# Minibinder design against an Ohr-subfamily peroxiredoxin

Target, a peroxiredoxin from Lactobacillales (possibly a single domain): MDLFQNKALYHTEIVNADGLPGQVYVDEPHGLRLPVSSPLDSQAVGTNPEQLIGMALATCLNATIQAEEDRRGIPHQSQVRVVVELSKGSQGFEFFVDGQIMLPHLEQNQAEEFLKIAERRCPVSKLLAGSPNVKIRLVSPSN

Starting binder, 63 residues: NFFDGLFDLSLEEMAALVAKHPEFFVKQFPKNEAEGKAKGWSDKEILYANMNLVENFYKLAKQ

Structure prediction before any mutation:
């Protein structure tokens, strides 16, 4: 029932039976179904692992930051951009992930504190922790 | 028709899109049917799964 002997707060099952190309879906009658294809095939229609990883991290990071903004009574103004690249590494293809957090409403010291909180509390960031290919950092609101 | 208002595409638009990409949908629709039947899904639920896939194909192909 529970994957790690903890009572689950949420359960979902995702299926890919095709590899690429094909589909990936939430295993429910009305679950989301997405075509998937290789990002290296410019003619194919579909999302890909790169986009799915980027969406998961961007959403989870910004939701984690939003929860801390709410806890401190700060209006939500954070924005997250995630860059995902496929490149050759030493053992074939590898993903590289750059999570870019913008906190334009916070002073530098507080923004650095929020970055530490985001890395520590974000479930997706915790799953990716220890990978040398993943960076999560503040970016300037830029002028 | 039954799915009016559930999807951005009309049934005519979905049929046209399927006809433009037969190699993809000829492979995927039978898989959706087989999996749905194995899981006890109704015919309407299997049809929804097919239309869900077509609509998302459309959204991604627009890009």
């Amino acid at each position: 029932m529970d994957l790690f002997q903890n009572k689950a707060l949420y359960h979902t099952e995702i299926v890919n039976a095709d590899g690429l190309p094909g589909q990936v879906y939430v295993d429910e009658p009305h679950g989301l179904r997405l075509p998937v294809s290789s990002p290296l095939d410019s003619q194919a229609v579909g999302t890909n692992p790169e986009q799915l990883i980027g969406m998961a991290l961007a959403t989870c990071l910004n939701a984690t930051i939003q929860a801390e903004e709410d806890r401190r009574g700060i209006p939500h103004q954070s924005q997250v951009r995630v860059v995902v690249e496929l490149s050759k590494g030493s053992q074939g293809f590898e993903f590289f992930v750059d999570g870019q957090i913008m906190l334009p409403h916070l002073e530098q010291n507080q923004a650095e504190e929020f970055l530490k909180i985001a890395e520590r509390r974000c479930p997706v960031s915790k799953l990716l922790a220890g990978s040398p290919n993943v960076k999560i950092r503040l970016v300037s609101p830029s002028n | 028709n039954f799915f009016d208002g559930l999807f951005d595409l009309s049934l005519e638009e979905m049929a046209a899109l399927v006809a433009k990409h037969p190699e993809f949908f000829v492979k995927q629709f039978p898989k959706n049917e087989a999996e749905g039947k194995a899981k006890g899904w109704s015919d309407k639920e299997i049809l929804y799964a097919n239309m869900n896939l077509v609509e998302n194909f459309y959204k991604l192909a627009k890009q």

The site combined the target's strand residues Gln23, Tyr25 and Arg33 to Pro35 with loops carrying Asp18, Gly22, Asp27 to Leu32, Val45 and Gly46. The binder met it with helices 2 and 3 and the loop between them.

All structures and verdicts here were predicted, and none was checked by experiment. Each mutant was made from and compared with the incumbent, the best design so far. Mutated residues belong to the binder, and their contact partners to the target.

## Mutant 1

The mutations were p.Glu35Phe and p.Trp41Asn. Glu35 had hydrogen-bonded to and rested against target Tyr25, while Trp41 covered Glu28 and Pro29.

By the score, the mutant was far inferior to the starting design. No reliable binding mode emerged. Phenylalanine cannot make that hydrogen bond and asparagine offers little packing surface, so either change may have contributed.

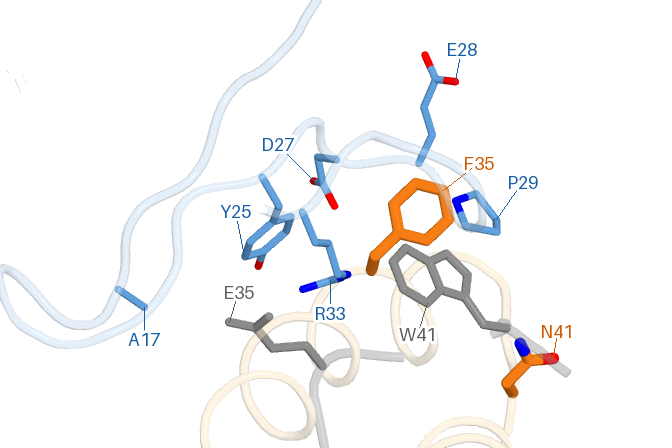
Overlay of p.Glu35Phe and p.Trp41Asn on the earlier pose near target Tyr25 and Pro29, with old side chains gray, new ones orange and target residues blue. Only one of the repeated predictions is pictured each time, with dashes for its possible hydrogen bonds; some don't hold up in repeat predictions, and the text doesn't count them.

## Mutant 2

This mutant combined p.Phe24Tyr, p.Glu45Asp, p.Asn52Gln and p.Phe57Trp. Phe24 had lain against target Gly22 and Pro35, Glu45 against Pro29, and Phe57 against Pro35 and Val45. Asn52 had hydrogen-bonded to the Gly31 backbone.

It proved superior by the score and became the incumbent. Tyr24 added a hydrogen bond to the Gly22 backbone, and Asp45 one to His30. The longer Gln52 bonded to the backbones of both Gly31 and Arg33 and leaned on Leu32 and Arg33. Trp57 retained its predecessor's partners. The added polar contacts probably helped, though no single mutation could be credited.

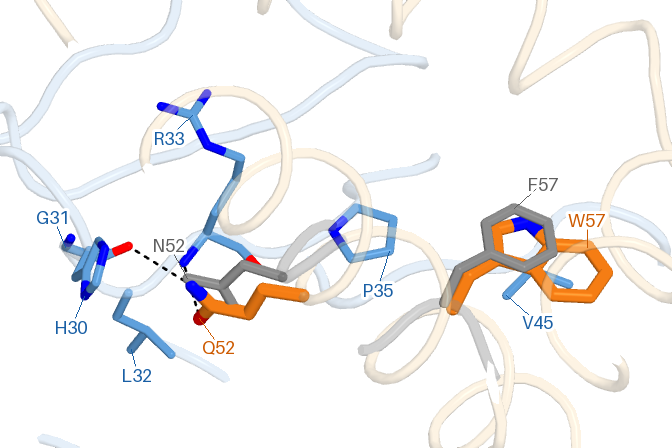
Close-up of p.Asn52Gln and p.Phe57Trp with target Gly31, Arg33, Pro35 and Val45.

## Mutant 3

Here p.Gln28Asn and p.Lys31Arg accompanied p.Trp57Phe. Gln28 had touched target Gly22 and hydrogen-bonded to Gln23, Lys31 had formed a salt bridge with Asp18, and Trp57 had covered Pro35 and Val45.

The result was far inferior by the score, and its placement was uncertain. Phe57 had worked in the starting design, so suspicion fell on helix 2, where Asn28 may have been too short to reach Gln23.

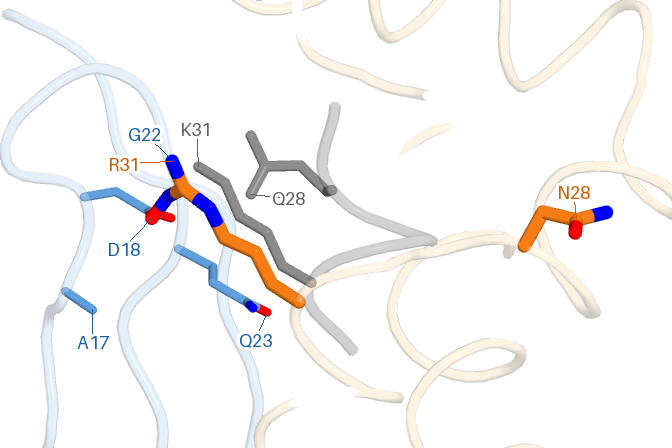
Close-up of p.Lys31Arg and p.Gln28Asn with target Asp18, Gly22 and Gln23.

## Mutant 4

The pair was p.Phe2Pro and p.Glu35Asn. Phe2 had no lasting target contact. Glu35 had bonded to target Tyr25 while sitting near the similarly charged Asp27.

The score rated this mutant superior, and both mutations were kept. Asn35 hydrogen-bonded to Tyr25 and Asp27, while Pro2 stayed off the interface. Replacing a repelling carboxylate with a neutral hydrogen-bond donor was the likeliest explanation.

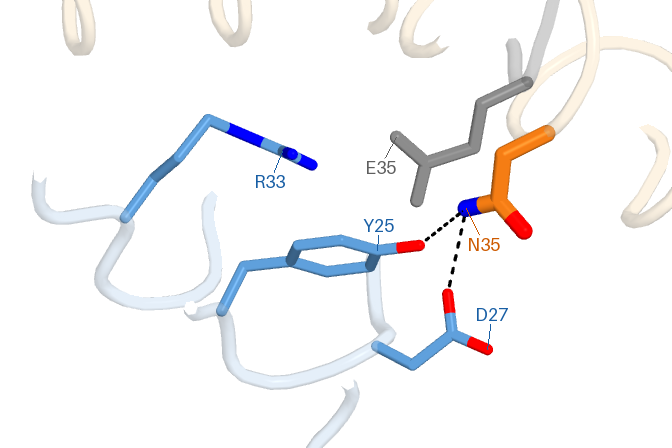
Close-up of p.Glu35Asn with target Tyr25 and Asp27.

## Mutant 5

This mutant carried p.Tyr24Trp, p.Asn35Phe, p.Trp41Val and p.Leu60Val. Tyr24 had bonded to target Gly22, and Asn35 to Tyr25 and Asp27. Trp41 had spanned Asp27 to Pro29, and Leu60 had met Pro35 and Gly46.

It was far inferior by the score and could not be placed with confidence. Losing the hydroxyl and amide while shrinking two packing side chains probably removed too much support.

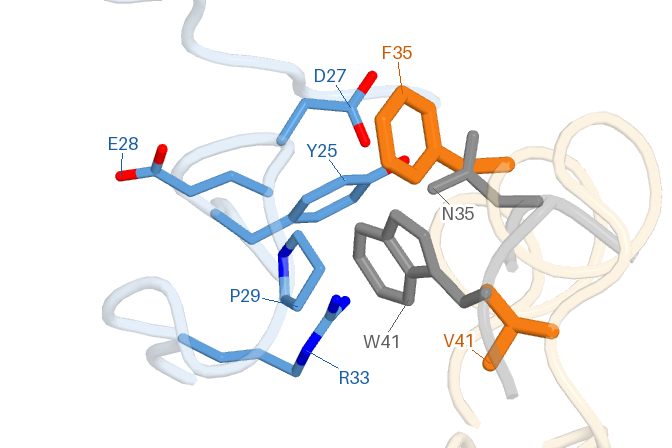
Overlay of p.Asn35Phe and p.Trp41Val on the earlier pose near target Tyr25, Asp27 and Pro29.

## Mutant 6

The changes were p.Gln28Leu, p.Lys31Thr, p.Asn35Asp and p.Leu60Phe. Gln28 had engaged target Gly22 and Gln23, Lys31 Asp18, Asn35 Tyr25 and Asp27, and Leu60 Pro35 and Gly46.

The score put the mutant far below the incumbent, with no dependable pose. Asp35 returned a negative charge to the position facing Asp27, and Phe60 may have crowded Gly46, but neither effect was isolated.

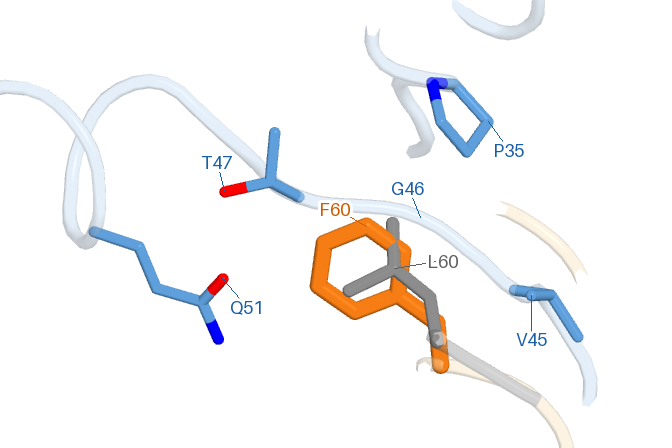
Close-up of p.Leu60Phe with target Pro35, Val45 and Gly46.

## Mutant 7

This set comprised p.Lys31Asn, p.Asn35Val and p.Tyr48Leu. Lys31 had paired with target Asp18, Asn35 had bonded to Tyr25 and Asp27, and Tyr48 had rested on His30.

A far inferior score followed, and the complex remained ill-defined. Valine has no polar side-chain group for Tyr25 or Asp27, and leucine may have been a poor substitute for a ring against His30.

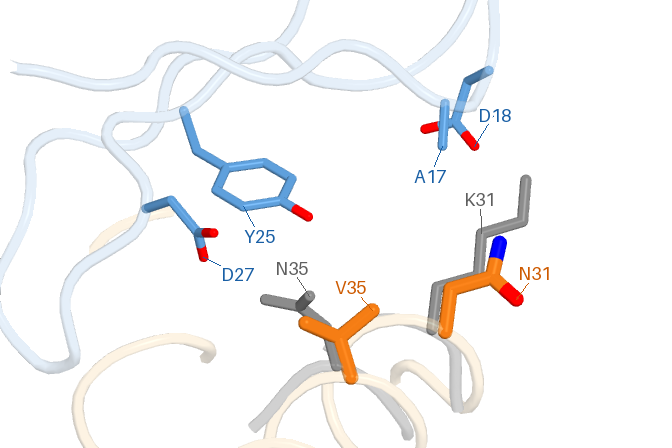
Close-up of p.Asn35Val and p.Lys31Asn with target Asp18, Tyr25 and Asp27.

## Mutant 8

Here p.Phe3Gln joined p.Asn35Phe, p.Gln52Gly and p.Trp57Ile. Phe3 had only grazed target His30. Asn35 had bonded to Tyr25 and Asp27, Gln52 to the Gly31 and Arg33 backbones, and Trp57 had covered Pro35 and Val45.

By the score it was far inferior, and no trustworthy arrangement was found. Both amides' hydrogen bonds were forfeited, and glycine may also have loosened helix 3.

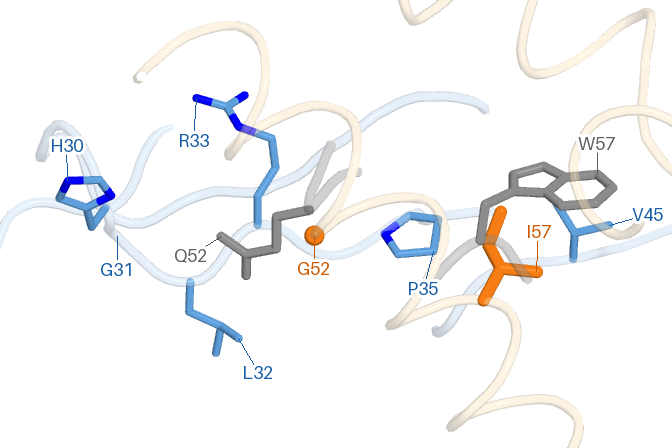
Close-up of p.Gln52Gly and p.Trp57Ile with target Gly31, Arg33, Pro35 and Val45.

## Mutant 9

The mutations were p.Ala19Glu, p.Tyr48Lys, p.Asn56Gln and p.Trp57Tyr. Ala19 had no steady partner. Tyr48 had touched target His30, Trp57 Pro35 and Val45, and Asn56 Leu34, with a hydrogen bond to the Arg33 backbone.

The mutant came out far inferior by the score. The packing partners were unchanged, but Gln56 missed the Arg33 backbone, and the binder's Gln52 lost its own bond there. The longer amide may have disturbed the fit along this strand.

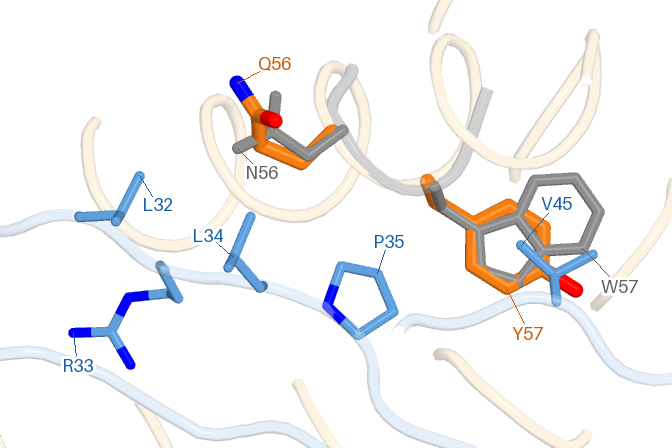
Close-up of p.Asn56Gln and p.Trp57Tyr with target Arg33, Leu34, Pro35 and Val45.

## Mutant 10

Both p.Trp41Ile and p.Asp45Thr faced one target loop. Trp41 had spanned Asp27 to Pro29, while Asp45 touched Pro29 and hydrogen-bonded to His30.

The score judged the pair far inferior, and the binder had no settled position. Two β-branched side chains probably could not replace the broad indole and the carboxylate.

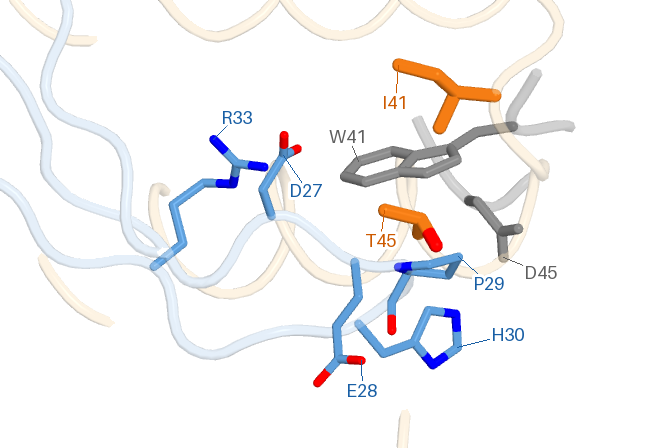
Overlay of p.Trp41Ile and p.Asp45Thr on the earlier pose near target Glu28, Pro29 and His30.

## Mutant 11

This mutant combined p.Tyr24Phe, p.Asp45Asn and p.Tyr48Lys. Tyr24 had bonded to the target's Gly22 backbone, Asp45 had met Pro29 and bonded to His30, and Tyr48 had lain against His30.

It was far inferior by the score. Phe24 touched Gly22 and Pro35, and Asn45 touched Pro29, but neither retained its hydrogen bond. Lys48 bonded to His30 instead of packing against it, which apparently did not compensate.

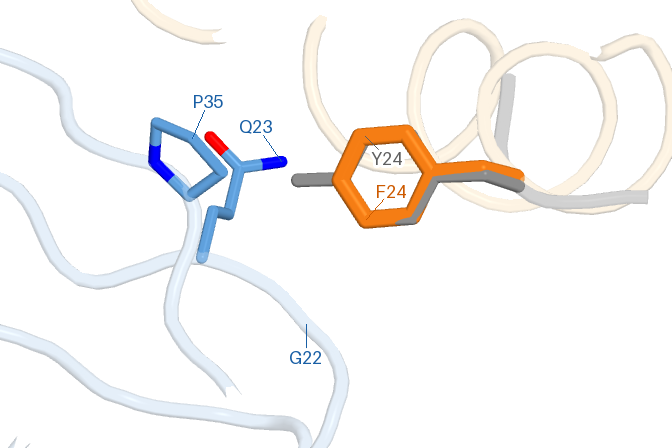
Close-up of p.Tyr24Phe with target Gly22, Gln23 and Pro35.

## Mutant 12

The changes were p.Gln28Met, p.Pro30Ala and p.Lys31Glu. Gln28 had touched target Gly22 and bonded to Gln23, Pro30 had no regular partner, and Lys31 had formed the Asp18 salt bridge.

Superior by the score, this mutant became the incumbent. Met28 spread across Asp18, Gly22 and Gln23, and Ala30 stayed off the interface. Glu31 put a like charge near Asp18, and the binder's Asn35 stopped packing against Tyr25. Broader methionine packing, or a steadier helix 2 without proline, may have outweighed these costs.

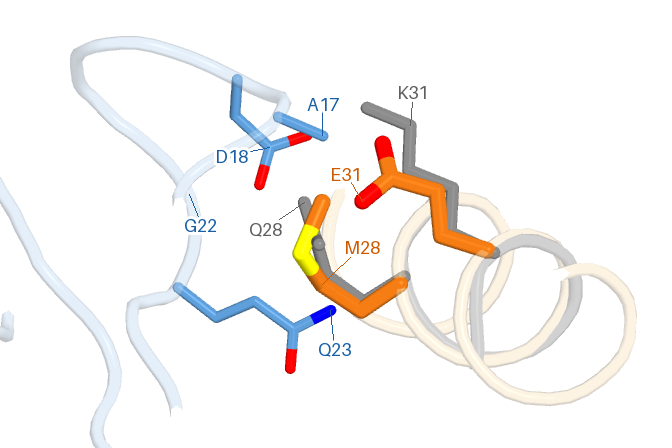
Close-up of p.Gln28Met and p.Lys31Glu with target Asp18, Gly22 and Gln23.

## Mutant 13

Here p.Asp45Glu accompanied p.Leu53Phe. Asp45 had touched target Pro29 and bonded to His30, while Leu53 sat against Gln23, Arg33 and Pro35.

The score found it inferior. Glu45 lost the His30 bond, and Phe53 additionally reached Leu34. Helix 2 gained contacts with Gln23, Tyr25 and Arg33, but the binder's Tyr24 left Gly22 and its Met28 left Asp18. The bulkier ring may have shifted that helix.

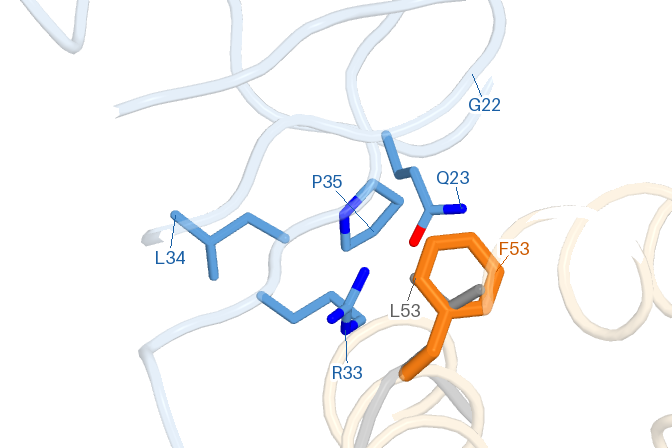
Close-up of p.Leu53Phe with target Gln23, Arg33, Leu34 and Pro35.

## Mutant 14

This set comprised p.Phe3Leu, p.Glu31Val, p.Lys39Glu and p.Asp45Pro. Phe3 had brushed target His30, Glu31 had sat near Asp18, Lys39 had formed a salt bridge with Asp27, and Asp45 had engaged Pro29 and His30.

The outcome was far inferior by the score, without a credible pose. Glu39 would be expected to repel Asp27, and proline would remove the His30 bond and might distort helix 3.

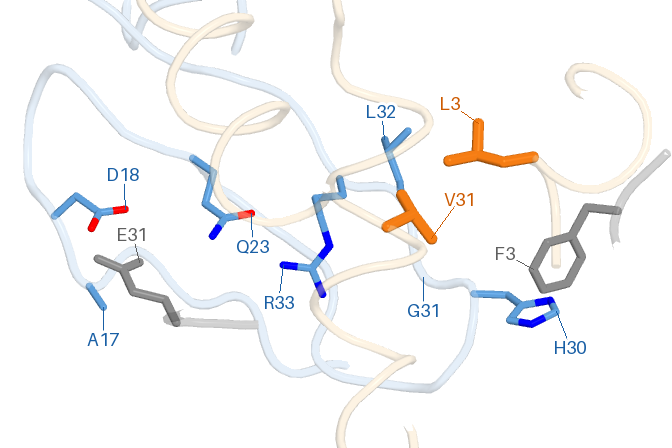
Overlay of p.Glu31Val and p.Phe3Leu on the earlier pose near target Asp18 and His30.

## Mutant 15

The pair was p.Glu31Arg and p.Asn32Gln. Glu31 had faced the like charge of target Asp18, and Asn32 had hydrogen-bonded to Gln23 and Arg33.

By the score, the mutant was far inferior. Arg31 did form a salt bridge with Asp18. However, Gln32 kept only the Gln23 bond, merely resting against Arg33, and the binder's Asn35 lost its bond to Tyr25. That network seemed to matter more than the charge pair.

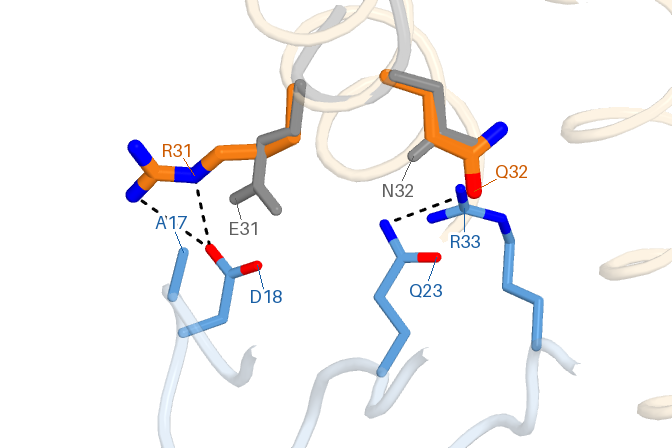
Close-up of p.Glu31Arg and p.Asn32Gln with target Asp18, Gln23 and Arg33.

## Mutant 16

Three reversions were combined: p.Tyr24Phe, p.Met28Gln and p.Asp45Glu. Tyr24 had bonded to target Gly22, Met28 had covered Asp18, Gly22 and Gln23, and Asp45 had bonded to His30.

This mutant was inferior by the score. Gln28 regained the Gln23 bond but left Asp18, which paired with the binder's Lys27. The hydrogen bonds to Gly22 and His30 disappeared, probably outweighing those gains.

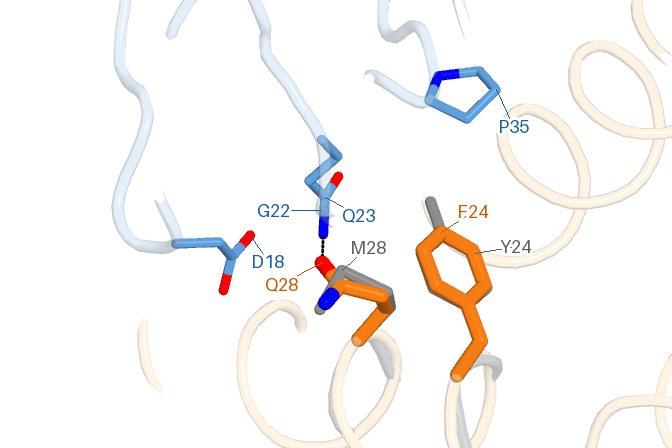
Close-up of p.Met28Gln and p.Tyr24Phe with target Asp18, Gly22 and Gln23.

## Mutant 17

The mutations were p.Lys39Tyr, p.Tyr48Asn and p.Gln52Val. Lys39 had paired with target Asp27, Tyr48 had rested on His30, and Gln52 had bonded to the Gly31 and Arg33 backbones.

The score was far inferior, and the prediction gave no convincing complex. Giving up a salt bridge, a ring and backbone hydrogen bonds together probably left this loop poorly held.

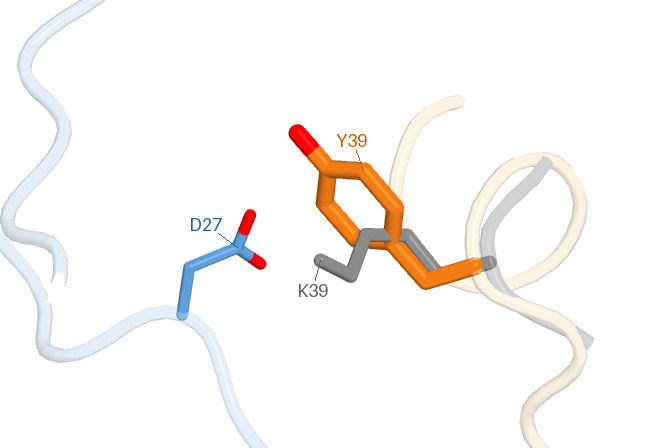
Overlay of p.Lys39Tyr on the earlier pose near target Asp27.

## What the predictions favored

Mutant 12, which retained the mutations of mutants 2 and 4, was the best overall. It was far superior to the start by the score, with a confidently predicted interface.

Final binder: NPFDGLFDLSLEEMAALVAKHPEYFVKMFAENEANGKAKGWSDKDILYANMQLVENWYKLAKQ

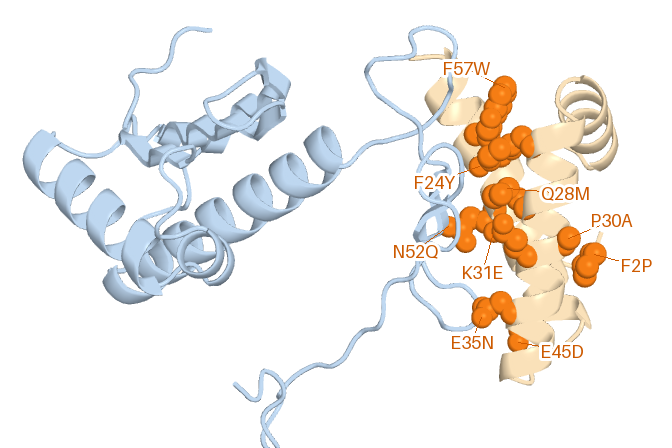
The final complex, with the target pale blue, the binder pale orange and side chains differing from the start as orange spheres.

Mutations always came in groups, so individual preferences remained inferences. The predictions favored binder amides of the right length: Asn32 for target Gln23 and Arg33, Asn35 for Tyr25 and Asp27, and Gln52 and Asn56 for the backbone at Gly31 and Arg33. They also favored Tyr24 for the Gly22 backbone, Asp45 for His30 and Lys39 for Asp27.

Packing came from the binder's Met28 over target Asp18, Gly22 and Gln23, Trp41 over Glu28 and Pro29, and Tyr48 against His30. Binder Leu53, Trp57 and Leu60 surrounded target Pro35. A salt bridge to Asp18 appeared dispensable.

The predictions disfavored acids facing target Asp27, nonpolar side chains at binder positions 35 and 52, smaller replacements for Trp41 or Tyr48, and longer side chains at 32, 45 or 56.